Researcher: A tyrosine on a surface loop marks the site on our target, a cucumber peeling cupredoxin-like protein from fabids.

The target sequence is: MALKMYRTLFVVAAISSVMVSVSASTTHVVGDQQGWILPDNPNFYADWAKNKTFAVGDKLAFHYKAGSNNVVEVSKEDYEGCTVRNLLNTYYKGETVLTLDREGDYYYFCEVGKHCEAGQKLHVTVCKGHGH

The starting minibinder, 87 residues long, is: MIKKINILYNDYFVFGRLRRKDNSLIFQLVLFDIKEDDASEIEIKADNDISEDEFFKKVIKKAIELAEKLGDEDFAEEIKKKLKEYL

Predicted complex (target, then binder):
């Protein structure tokens, strides 16, 4: 009797465990150890992004020295032309962490000097990440 | 030629850019004290059909005024000197 009631109580407690679905997110350090700098190779950030999978809720971490670089978020057209006609955001304080909160394309570059033209620019495509 | 300000002196960063927004010239200016993590973000809008050159001169004069209000006298003088190079 007592042992049987004890087993029933444990089974009820185990069944009451609710699977909480928590979206796993990844923080991608842009450029890895090199961070966000004027690249030696104009394809460096494109090649970096090519090896990654980006999902909604992921983060981009830009590591740079304030004053030497910045981060602007722009339209596709501005990304291609290194212009700021459709500027979305400007970040300049150094350690910049941005959340990819929608599907689609994100475009960034450094506005300092000729850094964008030299390849300090990043295109990220975010695929459906929700649904676990 | 894009009208820009970009000045780094000690732990003070002053930058900005000229843009056109809704048919108006604007200048987006930031004064950032890196050490204190203290930033002033200012948008200056042109009143009328002023030229980009004349608007930029007004922006530089405004930036000099804002630099006067920064606490370090040596910084203020050096920033003003660098800003006058844009005129």
């Amino acid at each position: 009797m007592a042992l049987k009631m004890y087993r029933t109580l444990f089974v009820v407690a185990a069944i009451s465990s609710v699977m909480v679905s928590v979206s796993a997110s990844t923080t991608h350090v842009v450029g890895d150890q090199q961070g966000w700098i004027l690249p030696d190779n104009p394809n460096f950030y494109a090649d970096w992004a090519k090896n990654k999978t980006f999902a909604v809720g992921d983060k981009l971490a830009f590591h740079y020295k304030a004053g030497s670089n910045n981060v602007v978020e722009v339209s596709k057209e501005d990304y291609e032309g290194c212009t700021v006609r459709n500027l979305l955001n400007t970040y300049y304080k150094g350690e910049t962490v941005l959340t990819l909160d929608r599907e689609g394309d994100y475009y960034y570059f450094c506005e300092v000097g000729k850094h964008c033209e030299a390849g300090q620019k990043l295109h990220v495509t975010v695929c459906k990440g929700h649904g676990h | 030629m894009i009208k820009k300000i970009n000045i780094l002196y000690n732990d003070y960063f002053v930058f900005g850019r000229l843009r056109r927004k809704d048919n108006s010239l604007i200048f987006q200016l930031v004064l950032f004290d890196i050490k204190e993590d203290d930033a002033s973000e200012i948008e200056i809008k042109a009143d009328n059909d002023i030229s980009e050159d004349e608007f930029f001169k007004k922006v530089i004069k405004k930036a000099i005024e804002l630099a006067e209000k920064l606490g370090d006298e040596d910084f203020a003088e050096e920033i003003k000197k660098k800003l006058k190079e844009y005129l």

How do they meet?

Modeller: Every structure and binding effect we discuss is computed, with nothing measured. The binder lays a sheet across the target's loops. Binder F15, V30, F32, A39 and E41 surround that tyrosine, Y92. Binder R17 forms a salt bridge with target E111, and binder D37 with target K93. Each variant is built on the best design so far, the reference, and compared with it. We begin with the starting design in that role.

Researcher: What does K4H+L8F do in the binder's first strand?

Modeller: It is expected to reduce affinity sharply. In the reference, K4 hydrogen-bonds to the backbone of target E111, and L8 rests against target G67. Histidine may lack lysine's reach and phenylalanine may crowd the loop, but the variant has no reliable pose to show either.

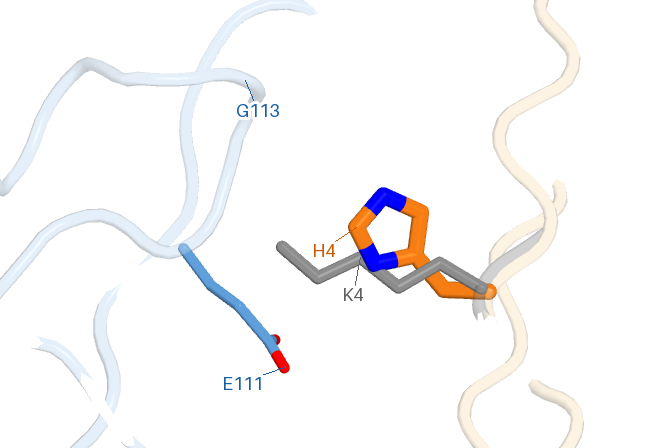
K4H laid onto the reference pose near target E111 and G113, with the old side chain gray, the new one orange and target residues blue. Dashes in these pictures mark polar contacts in a single prediction; only those that persist from model to model count as bonds in the text.

Researcher: And K4Y+Q28I, in the first and third strands?

Modeller: That is a far poorer predicted binder, with no dependable placement. Tyrosine replaces the flexible amine that reaches the backbone of target E111, while isoleucine replaces a glutamine that only grazes target L87. Losing lysine is a plausible cause, though it isn't isolated.

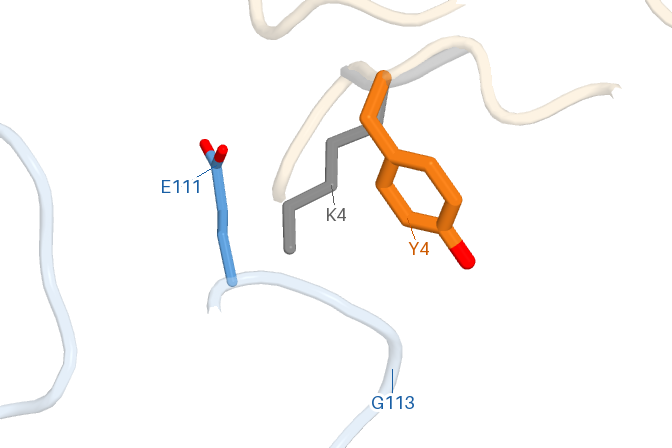
K4Y laid onto the reference pose beside target E111 and G113.

Researcher: What about E41K+K84L?

Modeller: The pair is predicted to diminish binding. E41, in the fourth strand, lies against target Y92 and hydrogen-bonds to it, whereas lysine hardly reaches it. Binder position 84, in the second helix, makes no lasting target contact either way. The lost bond may matter, but so may an indirect effect from the helix.

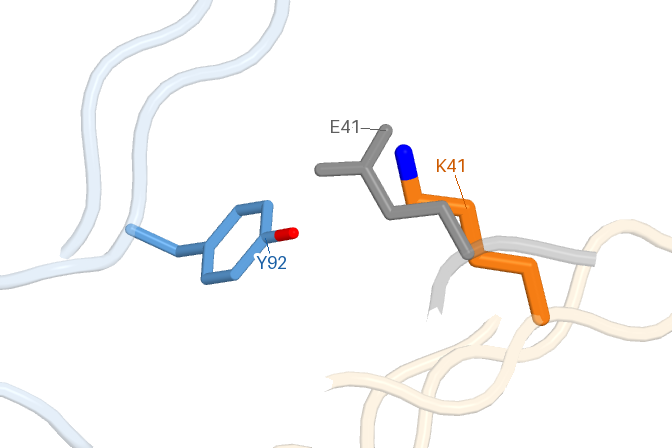
E41K beside target Y92.

Researcher: How does F13A+R19K fare in the second strand?

Modeller: It is a much poorer predicted binder, and its pose is uncertain. F13 covers target G67, while R19 lies on target L87 and bonds to the backbone of target V84 and R85. Alanine removes a broad packing surface, and lysine lacks arginine's spread of hydrogen-bond donors. Either could contribute.

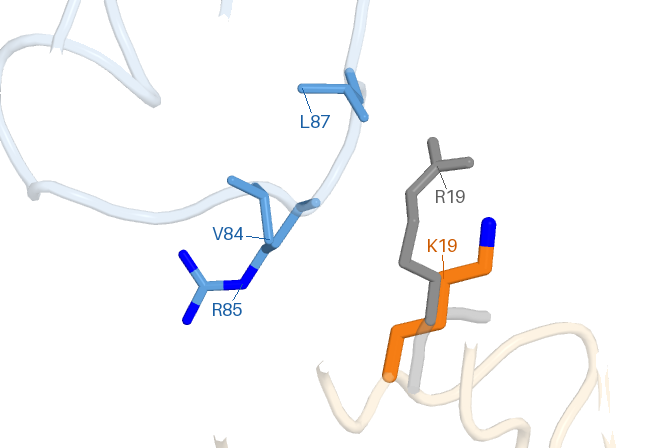
R19K with target V84, R85 and L87.

Researcher: Suppose we take R17H+D37E.

Modeller: That is expected to reduce affinity. In the second strand, histidine keeps R17's packing against target V84, L87 and E111, but trades the E111 salt bridge for a hydrogen bond and drops the bond to target T90. In the fourth strand, glutamate loses D37's bridge to target K93 despite keeping the charge. Binder R19 also loses its bonds to the target backbone, so a thinner polar network seems responsible.

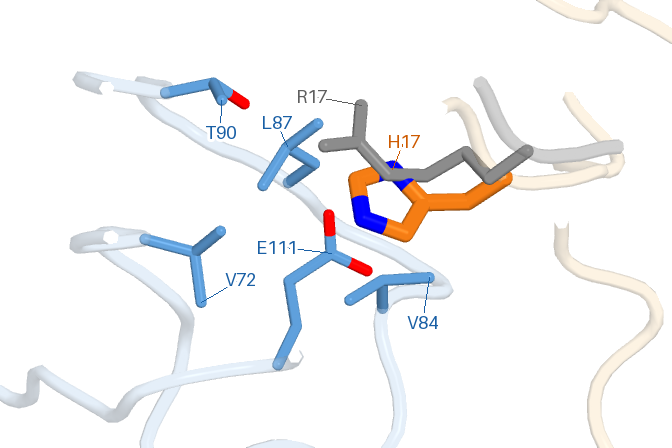
R17H among target V84, L87, T90 and E111.

Researcher: What happens with R19L+F32Y?

Modeller: Predicted binding is about unchanged, so the reference stays. Leucine still meets target L87 but cannot make arginine's hydrogen bonds. Tyrosine, in the third strand, sits against target Y92 and K93 as phenylalanine does. Those R19 bonds may be dispensable, unless the two changes offset each other.

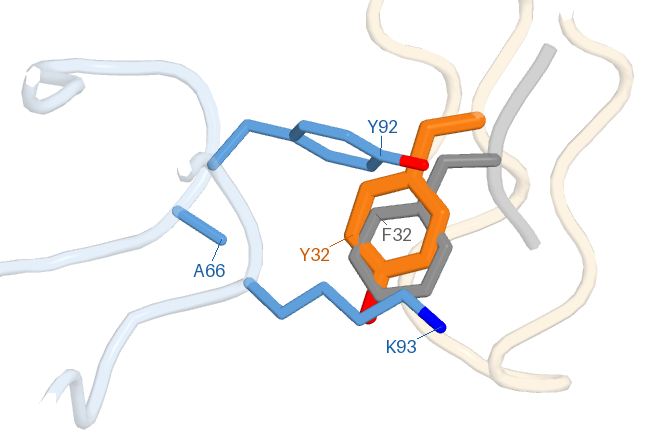
F32Y with target A66, Y92 and K93.

Researcher: And F15V+E41Q?

Modeller: This variant is predicted to diminish binding greatly, and it has no settled pose. F15 reaches from the second strand to target T90 and Y92, a space valine would probably underfill. Glutamine removes the charge from E41, the hydrogen-bond partner of target Y92, so both changes alter that tyrosine's surroundings.

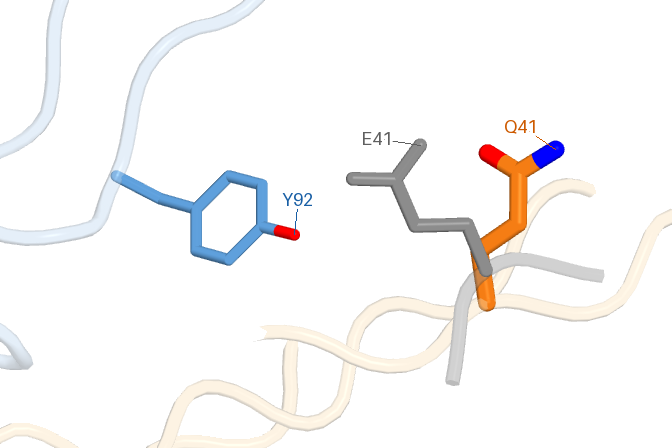
E41Q laid onto the reference pose next to target Y92.

Researcher: What about two aromatic changes, R19F+F32W?

Modeller: They give a far poorer predicted binder that cannot be placed reliably. A rigid ring may fit against target L87 less well than arginine or leucine, or tryptophan may be too bulky beside target Y92 and K93.

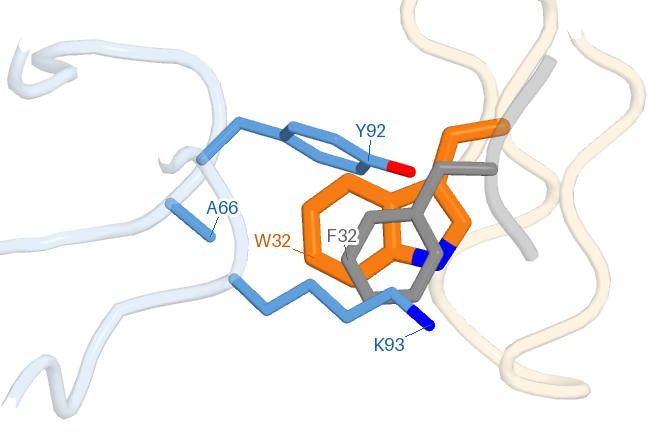
F32W near target A66, Y92 and K93.

Researcher: How does I34V+E41Q compare?

Modeller: It is expected to reduce affinity severely. I34, in a binder loop, touches target A66, and valine is one carbon smaller. Glutamine again alters the partner of target Y92. Its recurrence raises suspicion, but with no trustworthy pose, the contacts don't explain so large a drop.

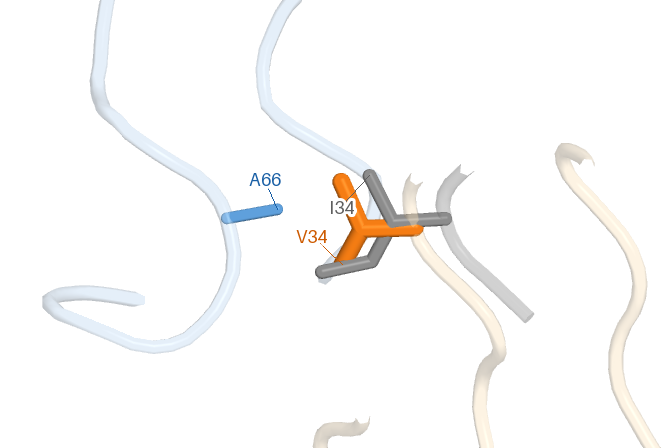
I34V beside target A66.

Researcher: And R17K+F32W?

Modeller: Predicted binding is greatly diminished, and the arrangement is unresolved. Lysine keeps the charge, yet may not span target T90 and E111 as arginine's forked tip does. Tryptophan could also be crowding target Y92 and K93.

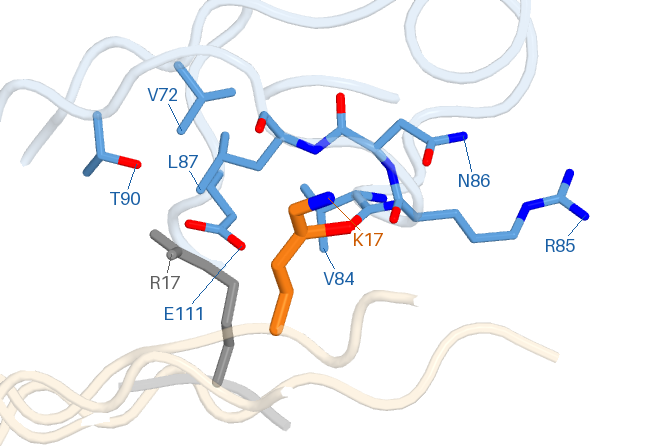
R17K among target V84, L87, T90 and E111.

Researcher: What does L8Y+Q28M give?

Modeller: A poorer predicted binder, again without a secure pose. L8 meets target G67, which has no side chain, so it packs close to the backbone, where a ring may fit awkwardly. That would agree with the L8F variant, although methionine replacing the glutamine near target L87 could also matter.

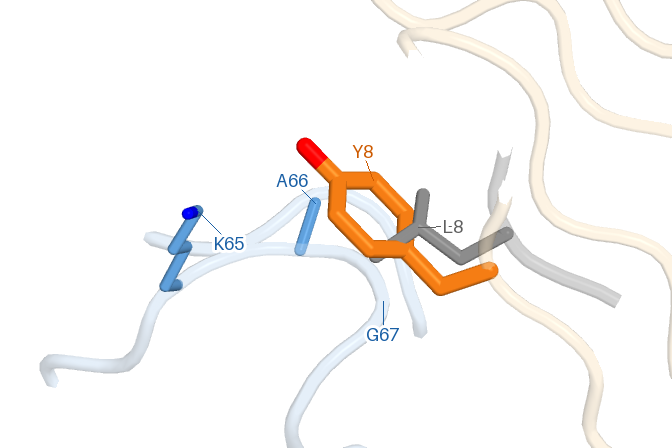
L8Y alongside target K65, A66 and G67.

Researcher: What about R17Q+I34V?

Modeller: It is expected to reduce affinity by a wide margin. Neutral glutamine cannot form R17's salt bridge with target E111, and valine trims the side chain touching target A66. These are inferences from the reference, since the variant's own placement is doubtful.

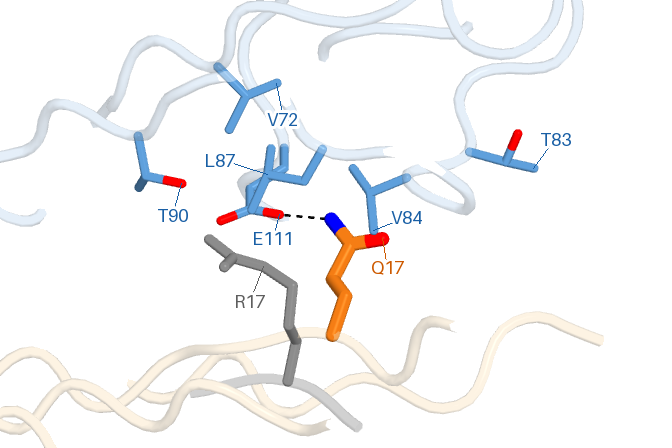
R17Q with target V84, L87, T90 and E111.

Researcher: And Q28D+F32Y, both in the third strand?

Modeller: This is a better predicted binder and becomes the reference. Aspartate only brushes target L87, like glutamine, and tyrosine keeps the packing against target Y92 and K93. Binder R17 actually loses packing with target V84 and E111, and binder R19 its bond to target V84. The contacts don't account for the gain, and neither change can claim it alone.

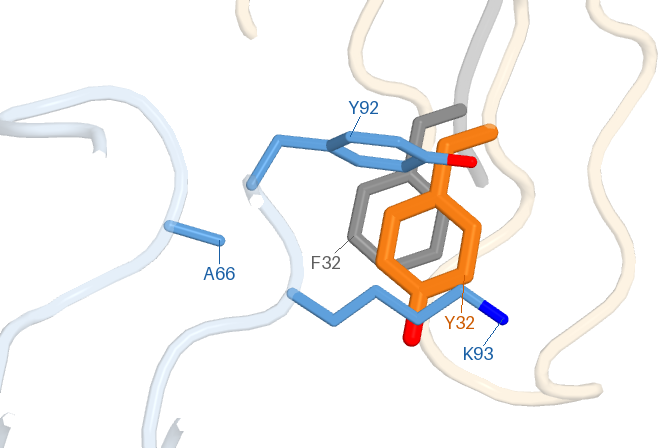
F32Y beside target A66, Y92 and K93.

Researcher: With those carried forward, what does R17K+K21R do?

Modeller: It is predicted to diminish binding strongly, leaving no credible pose. In the reference, R17 still bonds to target T90 and bridges to target E111, while K21, further along the second strand, has no stable target contact. Both variants with lysine at 17 fare badly, suggesting that charge alone is insufficient there.

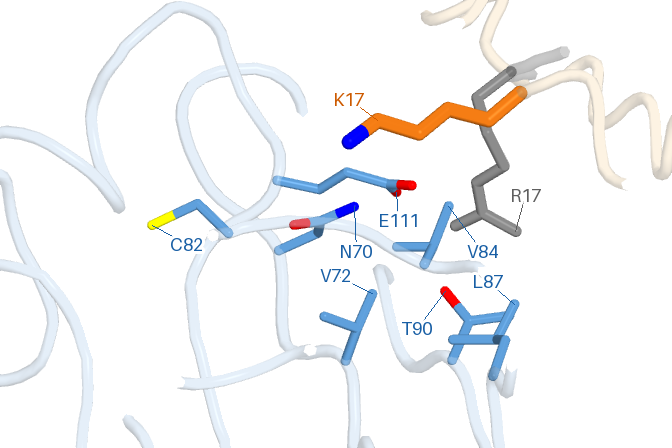
R17K surrounded by target N70, V84, L87, T90 and E111.

Researcher: How about K4R+D37E?

Modeller: That is a poorer predicted binder. Arginine preserves the bond to the backbone of target E111, but the pose shifts, and glutamate again misses target K93. That salt bridge may depend on aspartate's shorter length.

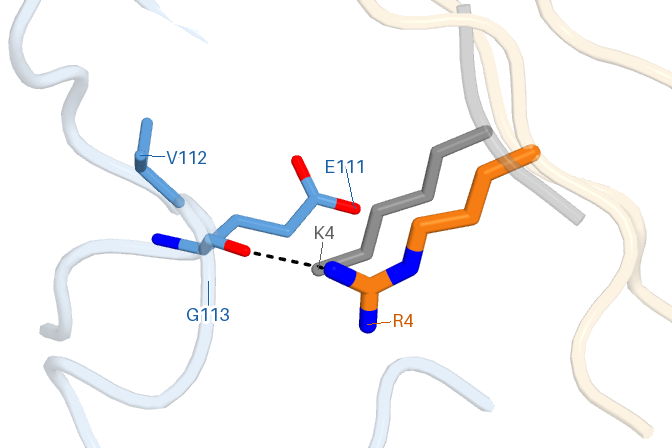
K4R near target E111, V112 and G113.

Researcher: What happens with N6H+E73K?

Modeller: It is expected to enhance affinity, and both changes join the reference. N6, in the first strand, only skims target G67. Histidine hydrogen-bonds to that glycine's backbone and leans on target V112, linking two loops. Binder R17 also regains packing with target V84. Position 73, in the binder's second helix, has no steady target contact before or after. The histidine offers a plausible explanation, though no variant separates the two.

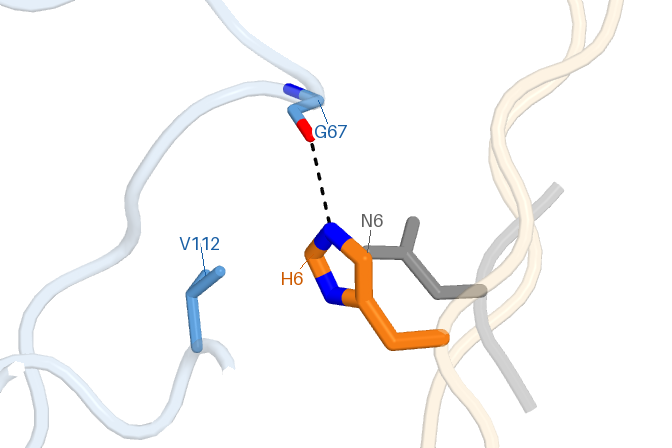
N6H with target G67 and V112.

Researcher: And V30F+I34W?

Modeller: The result is a much poorer predicted binder whose position is unclear. V30, in the third strand, sits against target Y92, and I34 against target A66. Large rings at these positions may hold the surfaces apart.

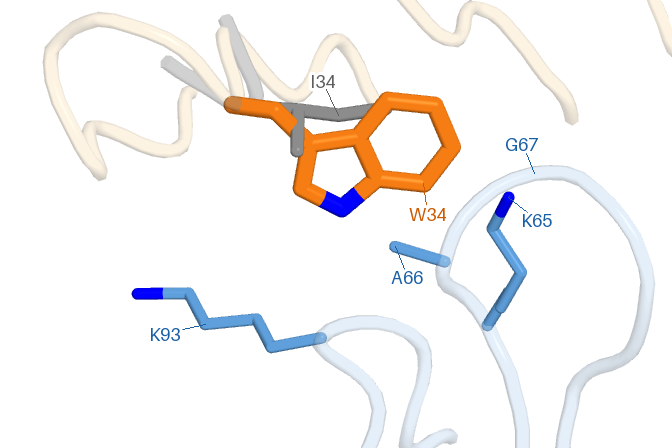
I34W laid onto the reference pose near target K65, A66, G67 and K93.

Researcher: What does R19G+Y32A do?

Modeller: It is predicted to diminish binding steeply, with no reliable pose. R19 makes only glancing contact with target V84 in this reference, but glycine could loosen its strand. Alanine removes the ring lying against target Y92 and K93, probably leaving a gap.

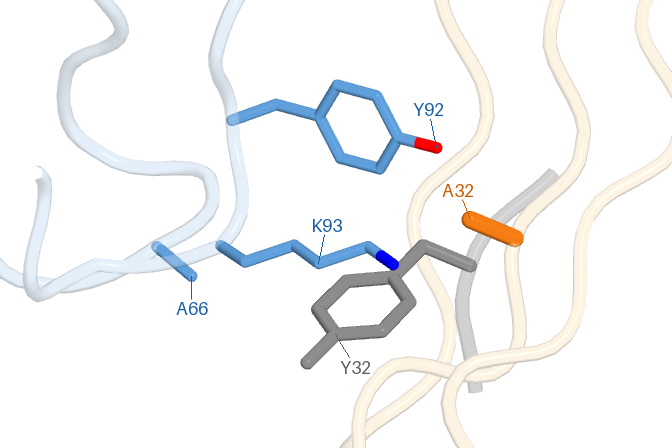
Y32A with target A66, Y92 and K93.

Researcher: And E41K+E43Y, in the fourth strand?

Modeller: The pair is predicted to boost binding, making this the reference. Lysine gives up the hydrogen bond and most contact with target Y92, and position 43 has no persistent target contact either way. Elsewhere, binder I2 gains target T83, and binder F13 gains target A66 and Y92. Binder F15 and R17 lose target T90, and binder I34 loses target A66. This repacking may help, but doesn't clearly explain the gain. E41K also appears in a poorer predicted binder, so its partner change or the background probably matters.

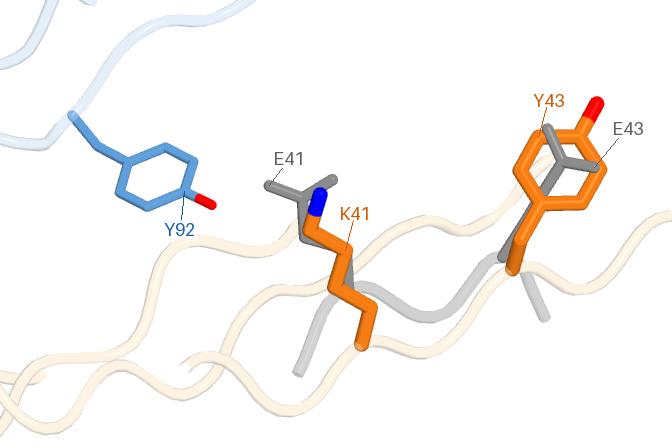
E41K+E43Y with target Y92.

Researcher: Which design is best overall?

Modeller: The one carrying N6H+Q28D+F32Y+E41K+E43Y+E73K. It is a far better predicted binder than the start, with a confidently modelled interface.

Its sequence is: MIKKIHILYNDYFVFGRLRRKDNSLIFDLVLYDIKEDDASKIYIKADNDISEDEFFKKVIKKAIELAEKLGDKDFAEEIKKKLKEYL

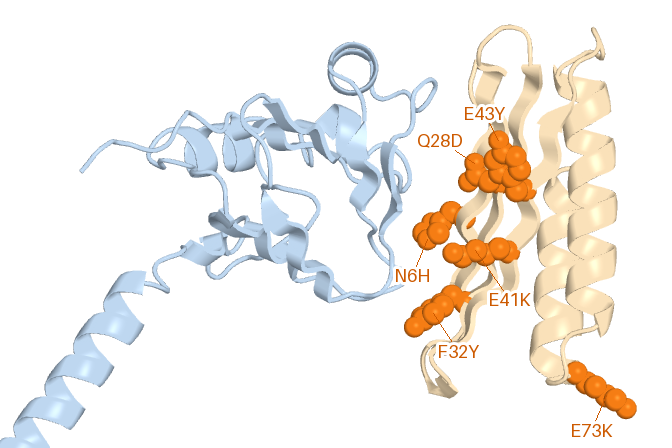
The whole final complex, with the target pale blue, the binder pale orange and side chains that differ from the start as orange spheres.

Researcher: So what does this target want from a binder?

Modeller: The predictions favor a sheet that cradles target Y92, with phenylalanines at binder positions 13 and 15, a compact valine at 30, and tyrosine or phenylalanine at 32. They favor binder R17 bridging to target E111 while lying across target V84 and L87, and binder D37 pairing with target K93. The target's loop backbone takes hydrogen bonds from binder K4 and H6, with binder L8 fitted against target G67. Binder position 19 appears to accept arginine or leucine against target L87, and the hydrogen bonds to target T90 and Y92 are not essential in every setting.

Because the changes come in pairs, the cautions about single positions are inferences. The predictions disfavor shrinking the binder's interface aromatics, putting rings at 4, 8, 19, 30 or 34, and using tryptophan at 32 or glutamine at 41. They also disfavor replacing binder R17 or D37, even with a side chain of the same charge.